The target is a GIY-YIG nuclease family protein from Alcaligenes: MMVTYIYVYKLNNDCYYVGQTASPYKRYAQHEKGEGAVWTRLHGGAVLVECNRRVVKNKEEADAAENIKTLQLMQRYGWKNVRGGWFCNVDEVLTEKGLRHHKVFDLVSTPSKMQSAPPRL

The starting binder is an antibody Fv, with a heavy chain (HC) and a light chain (LC): VH: QVQLQQSGAELVRPGTSVKISCKASGYTFTDYEMGWVKQRPGHGLEWIGDIDPLTGLTNYNEKFKGKATLTADTSSSTAYMQLSSLTSEDSAVYFCATGERGYDYWGQGTTLTVSS VL: DIQMTQSSSSFSVSLGDRTTITCKASEDIQGALAWFQQKPGNAPRLLISGASILQTGVPSRFSGSGSGKDYTLSITSLQTEDVATYYCQQSSSLVITFGGGTKLEIK

In silico complex, binder last:
């Protein structure tokens, strides 16, 4: 078993970034210095709004937790405004392609009152 | 508004078992791990373990293995802690806690008294 | 397990003064450090996560600092409502541990 942190930044333009780290303090400093993901540098103004500790069996489960959080935020804030996990390409066309490849595009584009919980990927 | 509502105080005999509940509302129950904490007078806060309601994976403090059993029921958004083979050492206040930044939200506490 | 040591079990401090509470980990916890405030009869309240991140609704007179094994909670301009017991907590390892607590009293 291993400990991981699933963290969420709120960015400018009501955009969000989801990531994971074993070292939340180091990762936060990297984003403040503009050393983080391309999405966070593109939008700027990163504010840490979640930092959730998870105990997982292995890296595959850590990645699954990151993907679940990413899909949840996509359902809540719109998939075009959220990046993270396997859906971290800044290009909307490539992100949509990834969502369709994993059969979750309908999930994140369904009206909120009819949404189901994201699957484990 | 996140709320964790715990079951009421318990007065029990040594050697019995008790099951304490923690009902969550105001957030998606499977989003965060649920932790359990013991507090005896003069002993501060003692972490018992946690459960991931999404996976059912549990993680225990070694001192509480065999004493505490953590479960979660996603259909009712309720976490449970069962304490077995109770002794006077188990008399304490027990808390559940969860949140997006660690233990942001706590239950009100459940007082357990083991009377011999 | 990672032991968390709060060297003082209690402090007496005057209103308006600055005070600090220290917490030492037995191993590097990489900033996975939280501070909790607890008043008698209540559940603990999260003040600070990630060593230095102040929680919403916590007065700005509270601050946290530190890295590695050594962490501090600072309260500037102490108020009467700050009388409480303060606990540090590490969440770096699989087993979460708390410090023994520091009770803050008014002279």
């Amino acid at each position: 078993m291993m400990v991981t942190y699933i963290y969420v930044y709120k960015l400018n333009n009501d955009c969000y970034y989801v990531g994971q780290t074993a070292s939340p303090y180091k990762r936060y400093a990297q984003h403040e210095k503009g050393e983080g993901a391309v999405w966070t540098r593109l939008h700027g103004g990163a504010v840490l709004v979640e930092c959730n500790r998870r105990v997982v069996k292995n890296k595959e489960e850590a990645d699954a937790a990151e993907n679940i959080k990413t899909l949840q935020l996509m359902q809540r804030y719109g998939w075009k405004n959220v990046r993270g996990g396997w859906f971290c390409n800044v290009d909307e066309v490539l992100t949509e392609k990834g969502l369709r490849h994993h059969k979750v595009f309908d999930l994140v584009s369904t009206p909120s009152k009819m949404q189901s919980a994201p699957p484990r990927l | 508004q996140v709320q964790l509502q715990q079951s009421g105080a318990e007065l029990v005999r040594p050697g019995t078992s008790v099951k304490i509940s923690c009902k969550a509302s105001g957030y998606t129950f499977t989003d965060y791990e649920m932790g359990w904490v013991k507090q005896r007078p003069g002993h501060g806060l003692e972490w018992i373990g946690d459960i991931d309601p999404l996976t059912g994976l549990t993680n225990y403090n070694e001192k509480f293995k065999g004493k505490a059993t953590l479960t979660a029921d996603t259909s009712s958004s309720t976490a449970y802690m069962q304490l077995s083979s109770l002794t006077s050492e188990d008399s304490a206040v027990y808390f559940c806690a969860t949140g997006e930044r660690g233990y942001d939200y706590w239950g009100q506490g459940t007082t357990l008294t083991v009377s011999s | 397990d990672i032991q968390m040591t709060q060297s003082s079990s209690s402090f007496s401090v005057s209103l308006g003064d600055r005070t600090t509470i220290t917490c030492k980990a037995s191993e590097d916890i990489q900033g996975a450090l939280a501070w909790f405030q607890q008043k008698p009869g209540n559940a603990p309240r999260l003040l600070i996560s990630g060593a230095s991140i102040l929680q919403t609704g916590v007065p700005s007179r509270f601050s946290g600092s530190g890295s590695g094994k050594d962490y501090t909670l600072s309260i500037t301009s102490l108020q009467t409502e700050d009388v409480a017991t303060y606990y540090c907590q590490q969440s770096s390892s699989l087993v979460i541990t708390f410090g023994g607590g520091t009770k803050l009293e008014i002279k």

Numbering is sequential along each chain. Binder residues carry HC or LC, and unlabelled residues belong to the target. Everything said here about binding, structures and outcomes alike, is computed rather than measured.

The site centres on a target strand running from Leu48 to Val55. At the start, HC Glu33 and HC Asp50 form salt bridges with Arg53, and HC Asp52 pairs with Arg54. CDR-H3 lies along Val49 to Asn52, while the LC reaches Arg53, Ser23, Tyr5 and the target's N-terminus.

## Mutant 1: LC position 30

Change LC glutamine 30 to aspartate and what you get is an improvement in predicted binding. The glutamine, in CDR-L1, hydrogen-bonds to Ser23, whereas the shorter aspartate only grazes Ser23 and Tyr25. Elsewhere, HC Leu54 gains contact with Ile68. The local contacts do not explain the gain. This mutant becomes the running best.

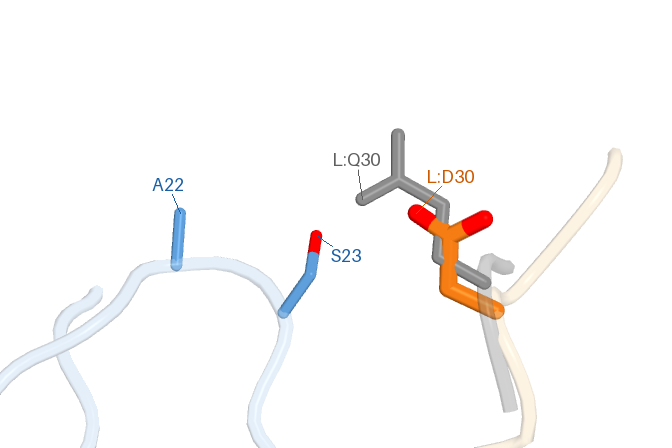
LC glutamine 30 to aspartate beside Ala22 and Ser23, with the old side chain gray, the new one orange and target residues blue. Each close-up shows one of several predicted models, with close polar atoms joined by dashes; the discussion ignores those that don't recur across predictions.

## Mutant 2: HC 33 and 101, LC 30 and 91

This mutant combines HC glutamate 33 to leucine, HC arginine 101 to isoleucine, LC aspartate 30 to glutamate and LC serine 91 to leucine. It is predicted to be a worse binder than the running best.

HC Leu33 rests against Arg54 and Val55 but cannot keep the salt bridge to Arg53. HC Ile101 meets Tyr5 and Cys51, giving up a hydrogen bond to the Leu48 backbone. LC Leu91 loses the serine's side-chain bond to Tyr5, while LC Glu30 bonds to Ser23. Trading polar bonds for packing may be the cost, though no single change can be blamed.

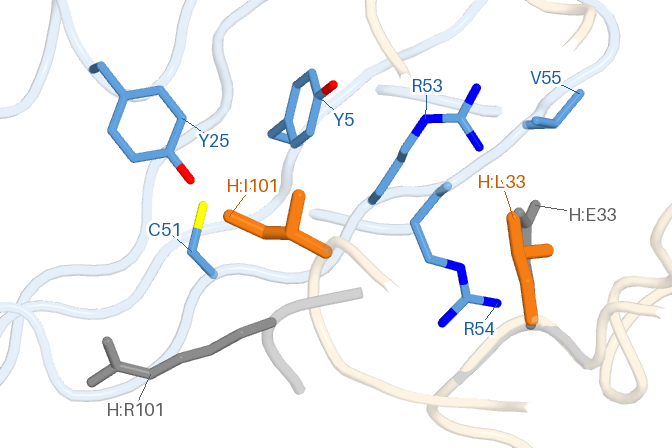
HC arginine 101 to isoleucine and HC glutamate 33 to leucine, designs superimposed, near Tyr5, Cys51, Arg53 and Arg54.

## Mutant 3: LC position 94

Versus the running best, LC leucine 94 to alanine binds worse in the prediction. The leucine, in CDR-L3, covers a hydrophobic patch of Met1, Met2, Val3 and Val55. Alanine keeps the backbone hydrogen bond to Arg53 but, of that patch, reaches only Val55. With the rest of the loop unchanged, the lost packing probably goes uncompensated.

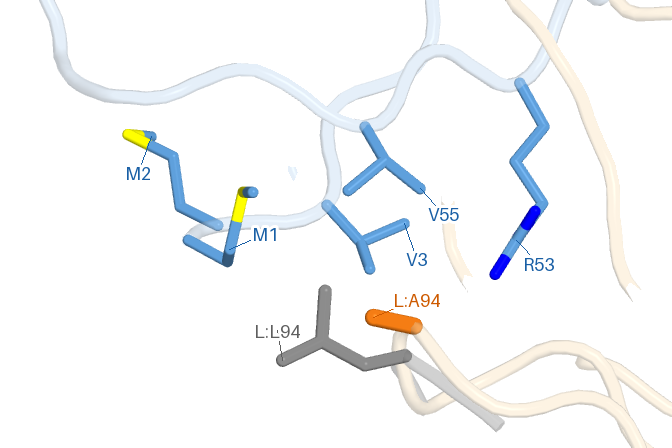
LC leucine 94 to alanine beside Met1, Met2, Val3, Arg53 and Val55.

## Mutant 4: HC 50, 59 and 100, LC 93

Together, HC aspartate 50 to tryptophan, HC asparagine 59 to tryptophan, HC glutamate 100 to threonine and LC serine 93 to phenylalanine severely compromise predicted affinity. Beforehand, HC Asp50 and LC Ser93 hold Arg53, HC Asn59 touches Val55, and HC Glu100 lies along Glu50 and Cys51. The mutant cannot be placed reliably, so its contacts are unknown. Plausibly, the large rings crowd the site while Arg53 loses a charged partner.

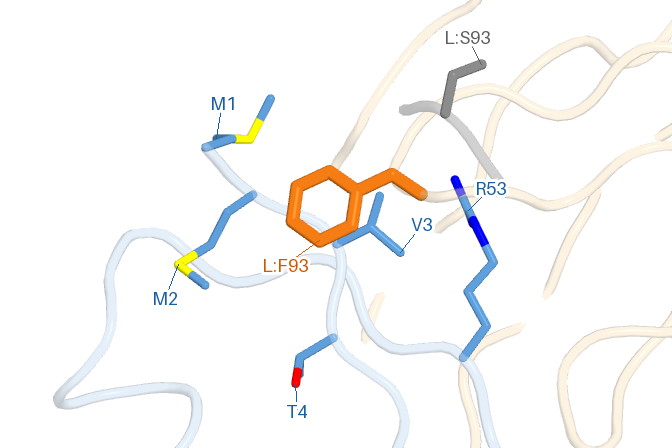
LC serine 93 to phenylalanine, designs superimposed, beside Met1 to Thr4 and Arg53.

## Mutant 5: HC 100, LC 31, 49 and 50

Change HC glutamate 100 to aspartate, LC glycine 31 to serine, LC serine 49 to methionine and LC glycine 50 to proline, and you get no real shift in predicted binding.

LC Met49, a framework residue, and LC Pro50 settle against Tyr25, which LC Ser31 only skims and LC Ile53 leaves. HC Asp100 gains bonds to Asn52 and Arg120 but sits near the negative Glu50, and HC Asp31 loses its bond to Gln72. Gains and losses seem to cancel, and the changes are not kept.

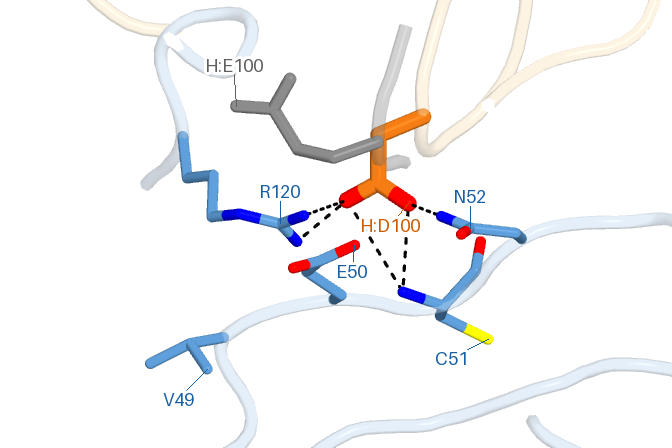
HC glutamate 100 to aspartate beside Val49 to Asn52 and Arg120.

## Mutant 6: HC position 31

The HC aspartate 31 to tyrosine mutant is predicted to be a far worse binder than the running best. The aspartate, in CDR-H1, hydrogen-bonds to Gln72 and, through its backbone, to Arg54. No trustworthy structure emerges with tyrosine, so a poor fit for the bulky, neutral ring is only an inference.

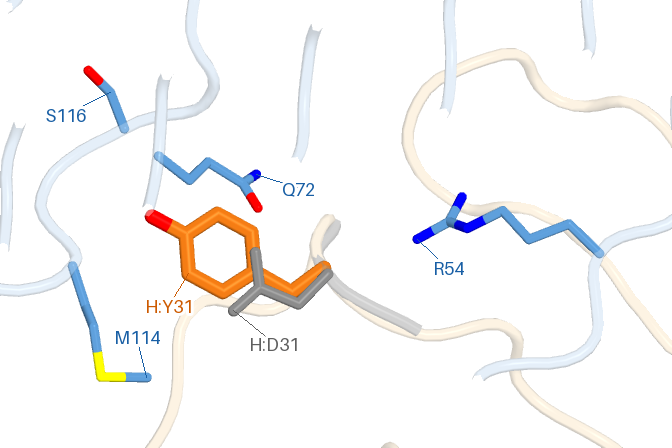
HC aspartate 31 to tyrosine, designs superimposed, near Arg54, Gln72, Met114 and Ser116.

## Mutant 7: HC position 50

Versus the running best, HC aspartate 50 to asparagine is computed to bind far worse. The salt bridge from this CDR-H2 residue to Arg53 dwindles to faint contact with Arg53 and Val55. HC Glu33 also loses its hold on Arg54 and Val55, although HC Asp31 gains a salt bridge to Lys69. Asparagine has nearly the shape of aspartate, so the missing charge is the likely cause.

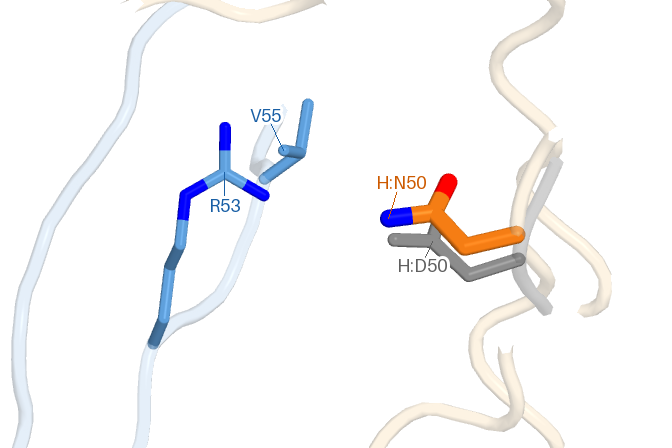
HC aspartate 50 to asparagine beside Arg53 and Val55.

## Mutant 8: LC position 30

Changing LC aspartate 30 to tyrosine sharply compromises predicted affinity. The aspartate only brushes Ser23 and Tyr25, yet with tyrosine the binder has no dependable placement. Such light contacts do not explain so large a loss, though there may be little room for a ring.

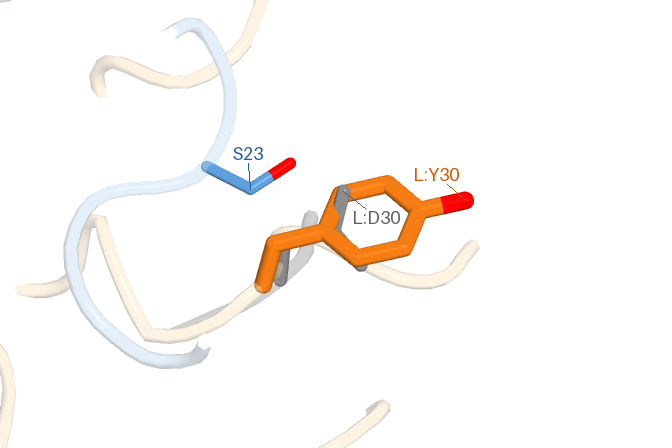
LC aspartate 30 to tyrosine beside Ser23.

## Mutant 9: HC 30, 31, 52 and 57

Change HC threonine 30 to alanine, HC aspartate 31 to serine, HC aspartate 52 to asparagine and HC leucine 57 to isoleucine, and what you get is a decline in predicted binding.

The first three positions all engage Arg54 beforehand, and none keeps a stable target contact. HC Ile57 retains Met1 but loses Val55 to Lys57. The binder shifts, and HC Glu33 loses its salt bridge to Arg53. Dismantling the network around Arg54 is a plausible cause, but the changes cannot be separated.

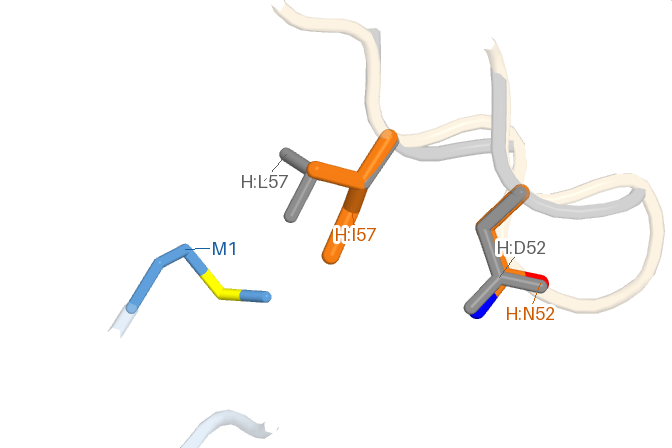
HC leucine 57 to isoleucine and HC aspartate 52 to asparagine, designs superimposed, with Met1.

## Mutant 10: LC position 32

The LC alanine 32 to valine mutant is predicted to be a better binder than the running best. The alanine, in CDR-L1, hardly reaches Tyr5 and Tyr25, whereas valine nestles against both and against Pro24. Its extra methyl groups appear to fill a hydrophobic gap, outweighing a lost hydrogen bond from LC Ser91 to Tyr5. The change joins LC Asp30 in the running best.

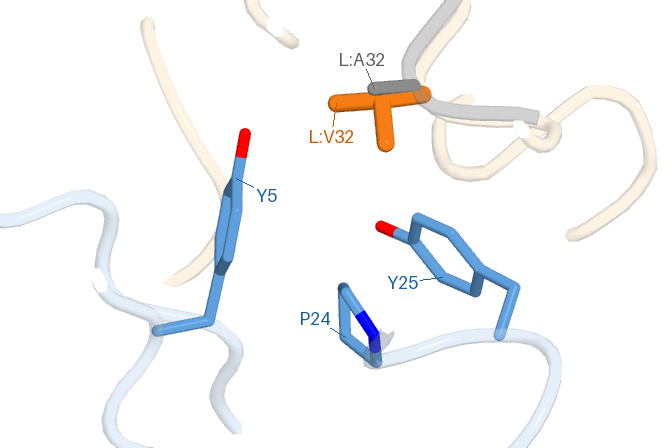
LC alanine 32 to valine beside Tyr5, Pro24 and Tyr25.

## Mutant 11: LC position 94

Versus the updated running best, LC leucine 94 to alanine is modelled to bind worse. As in mutant 3, contact with Met1, Met2 and Val3 disappears, and HC Leu57 comes off Val55. Having LC Val32 apparently does not cancel the cost of shortening this side chain alone.

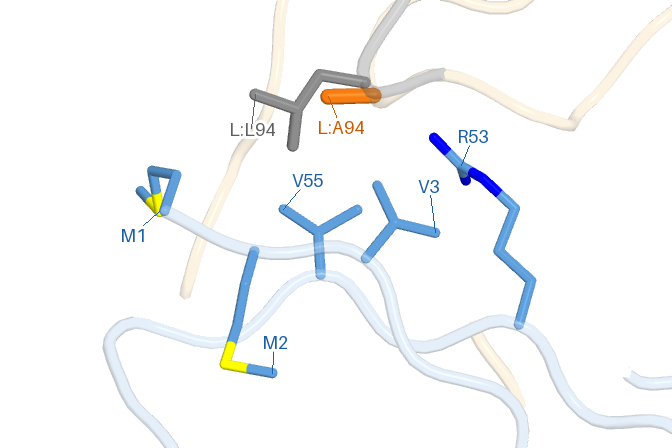
LC leucine 94 to alanine with Met1 to Val3, Arg53 and Val55.

## Mutant 12: HC position 101

Changing HC arginine 101 to methionine spares predicted affinity. The arginine, in CDR-H3, touches Val49 and hydrogen-bonds to the backbone of Leu48 and Val49. Methionine instead lies against Leu48, Glu50 and Cys51. Packing by a long, flexible side chain seems to be worth about as much as those bonds. The running best keeps its arginine.

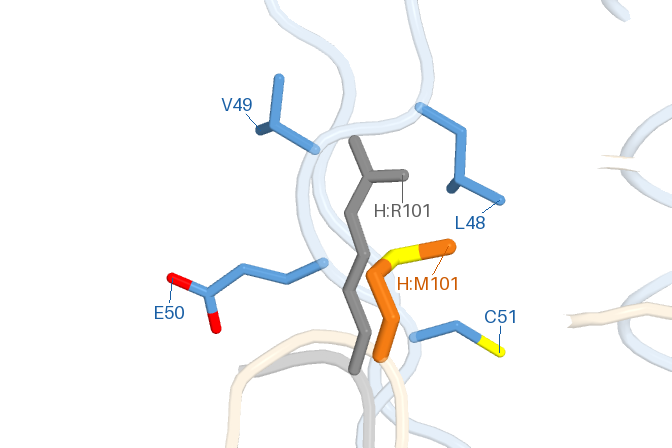
HC arginine 101 to methionine beside Leu48 to Cys51.

## Mutant 13: HC 28, 52 and 102, LC 30

Change HC threonine 28 to histidine, HC aspartate 52 to glutamine, HC glycine 102 to aspartate and LC aspartate 30 to asparagine, and you get a decline in computed binding.

HC His28 gains hydrogen bonds to Arg76 and the Gln115 backbone, while HC Asp102, like the glycine, scarcely meets Cys51. HC Gln52 touches Arg54 without the salt bridge, and HC Glu33 loses its bridge to Arg53. In the running best, LC Asp30 now bonds to Ser23 and pairs with Lys26, but LC Asn30 does neither. The lost charge pairs probably outweigh the new bonds.

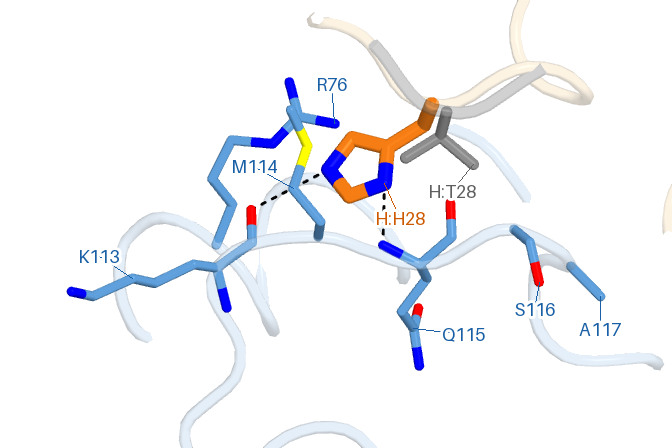
HC threonine 28 to histidine beside Arg76 and Lys113 to Ala117.

## Mutant 14: HC position 99

The HC glycine 99 to histidine mutant is expected to be a worse binder than the running best. Glycine here makes only light contact with Asn52. Histidine forms a backbone hydrogen bond to it, but neighbouring HC Glu100 loses its own and ends up near Glu50. A side chain here may nudge CDR-H3 into charge repulsion.

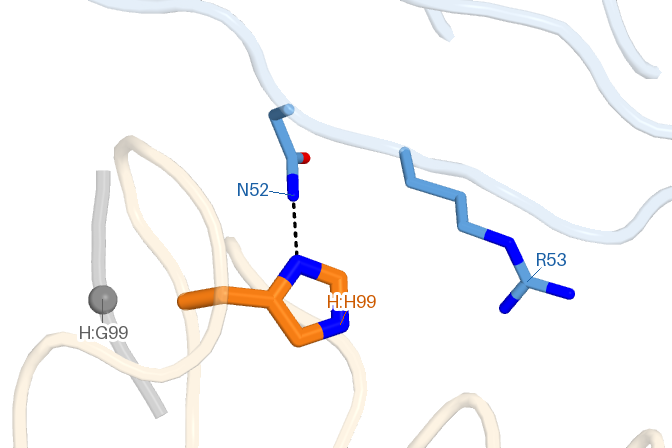
HC glycine 99 to histidine beside Asn52 and Arg53.

## Mutant 15: HC 101, LC 93 to 95

This mutant carries HC arginine 101 to methionine, LC serine 93 to glycine, LC leucine 94 to alanine and LC valine 95 to threonine. Versus the running best, it is predicted to bind better.

HC Met101 sits as in mutant 12. LC Gly93 and LC Ala94 keep their backbone bonds to Arg53, which LC Thr95, like the valine, only grazes. LC Ala94 gives up the hydrophobic patch, and HC Asp31 exchanges bonds to Arg54 and Gln72 for one to Lys69.

These contacts do not explain the gain. Alone, the methionine is neutral and the alanine unfavourable, so perhaps the new neighbours let CDR-L3 accommodate alanine differently. All four changes enter the running best.

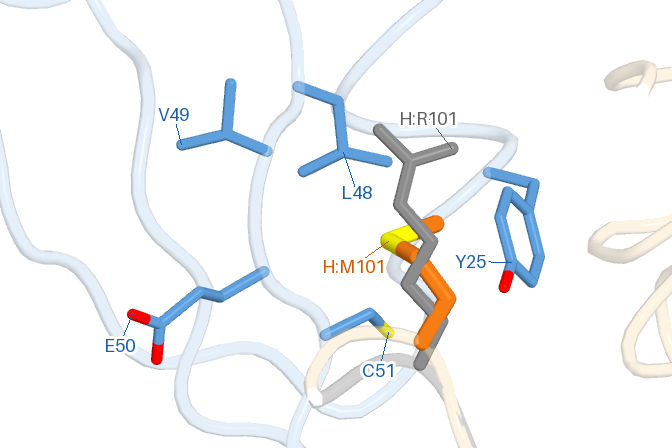
HC arginine 101 to methionine with Tyr25 and Leu48 to Cys51.

## Mutant 16: HC 33 and 50, LC 94 and 96

Together, HC glutamate 33 to leucine, HC aspartate 50 to tyrosine, LC alanine 94 to leucine and LC isoleucine 96 to phenylalanine greatly compromise predicted affinity.

In the running best, HC Glu33 pairs with Arg54 and the other three engage Arg53. The mutant docks differently: HC Leu33 meets Tyr25 to Arg27, HC Tyr50 bonds to Tyr28, LC Leu94 lies on Leu48 to Cys51, and LC Phe96 touches Pro24 and Tyr25. The acids probably help set the binder's orientation. None of these changes is kept.

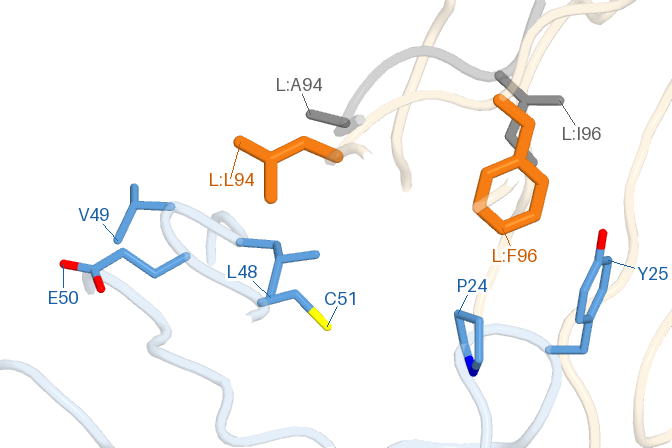
LC alanine 94 to leucine and LC isoleucine 96 to phenylalanine, designs superimposed, with Pro24, Tyr25 and Leu48 to Cys51.

## What the target wants

The overall best is mutant 15, with LC Asp30, LC Val32, LC Gly93, LC Ala94, LC Thr95 and HC Met101. Its interface is confidently modelled, and it is predicted to bind far better than the start.

Its sequence is: VH: QVQLQQSGAELVRPGTSVKISCKASGYTFTDYEMGWVKQRPGHGLEWIGDIDPLTGLTNYNEKFKGKATLTADTSSSTAYMQLSSLTSEDSAVYFCATGEMGYDYWGQGTTLTVSS VL: DIQMTQSSSSFSVSLGDRTTITCKASEDIDGVLAWFQQKPGNAPRLLISGASILQTGVPSRFSGSGSGKDYTLSITSLQTEDVATYYCQQSSGATITFGGGTKLEIK

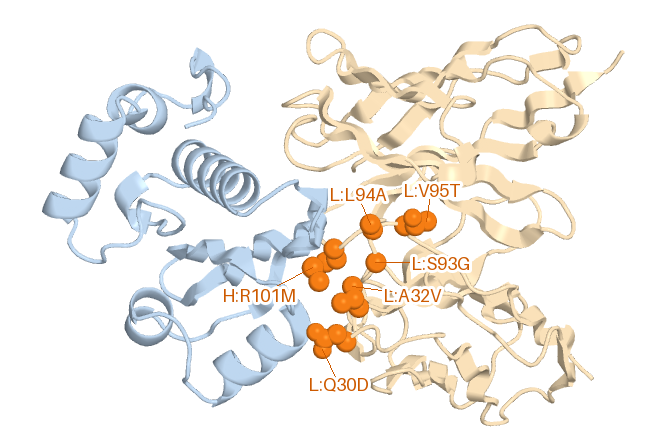
The final complex, with the target pale blue, the binder pale orange and side chains that differ from the start as orange spheres.

Above all, the predictions favor acids facing the target's arginines. HC Asp50 against Arg53 is the clearest case, while HC Glu33 and HC Asp52, against Arg54, are tested only in combinations. CDR-L3 completes the hold on Arg53 through its backbone and LC Ile96.

Around this core, they favor aspartate at HC 31 and LC 30, a compact hydrophobic valine at LC 32 against Tyr5, Pro24 and Tyr25, and glycine at HC 99. HC 101 accepts arginine or methionine. At LC 94, leucine beats alanine as a single change, and alanine succeeds only with its companions in mutant 15.

The predictions argue against neutralising the arginines' partners, placing tyrosine at HC 31 or LC 30, and trading salt bridges for hydrophobic bulk.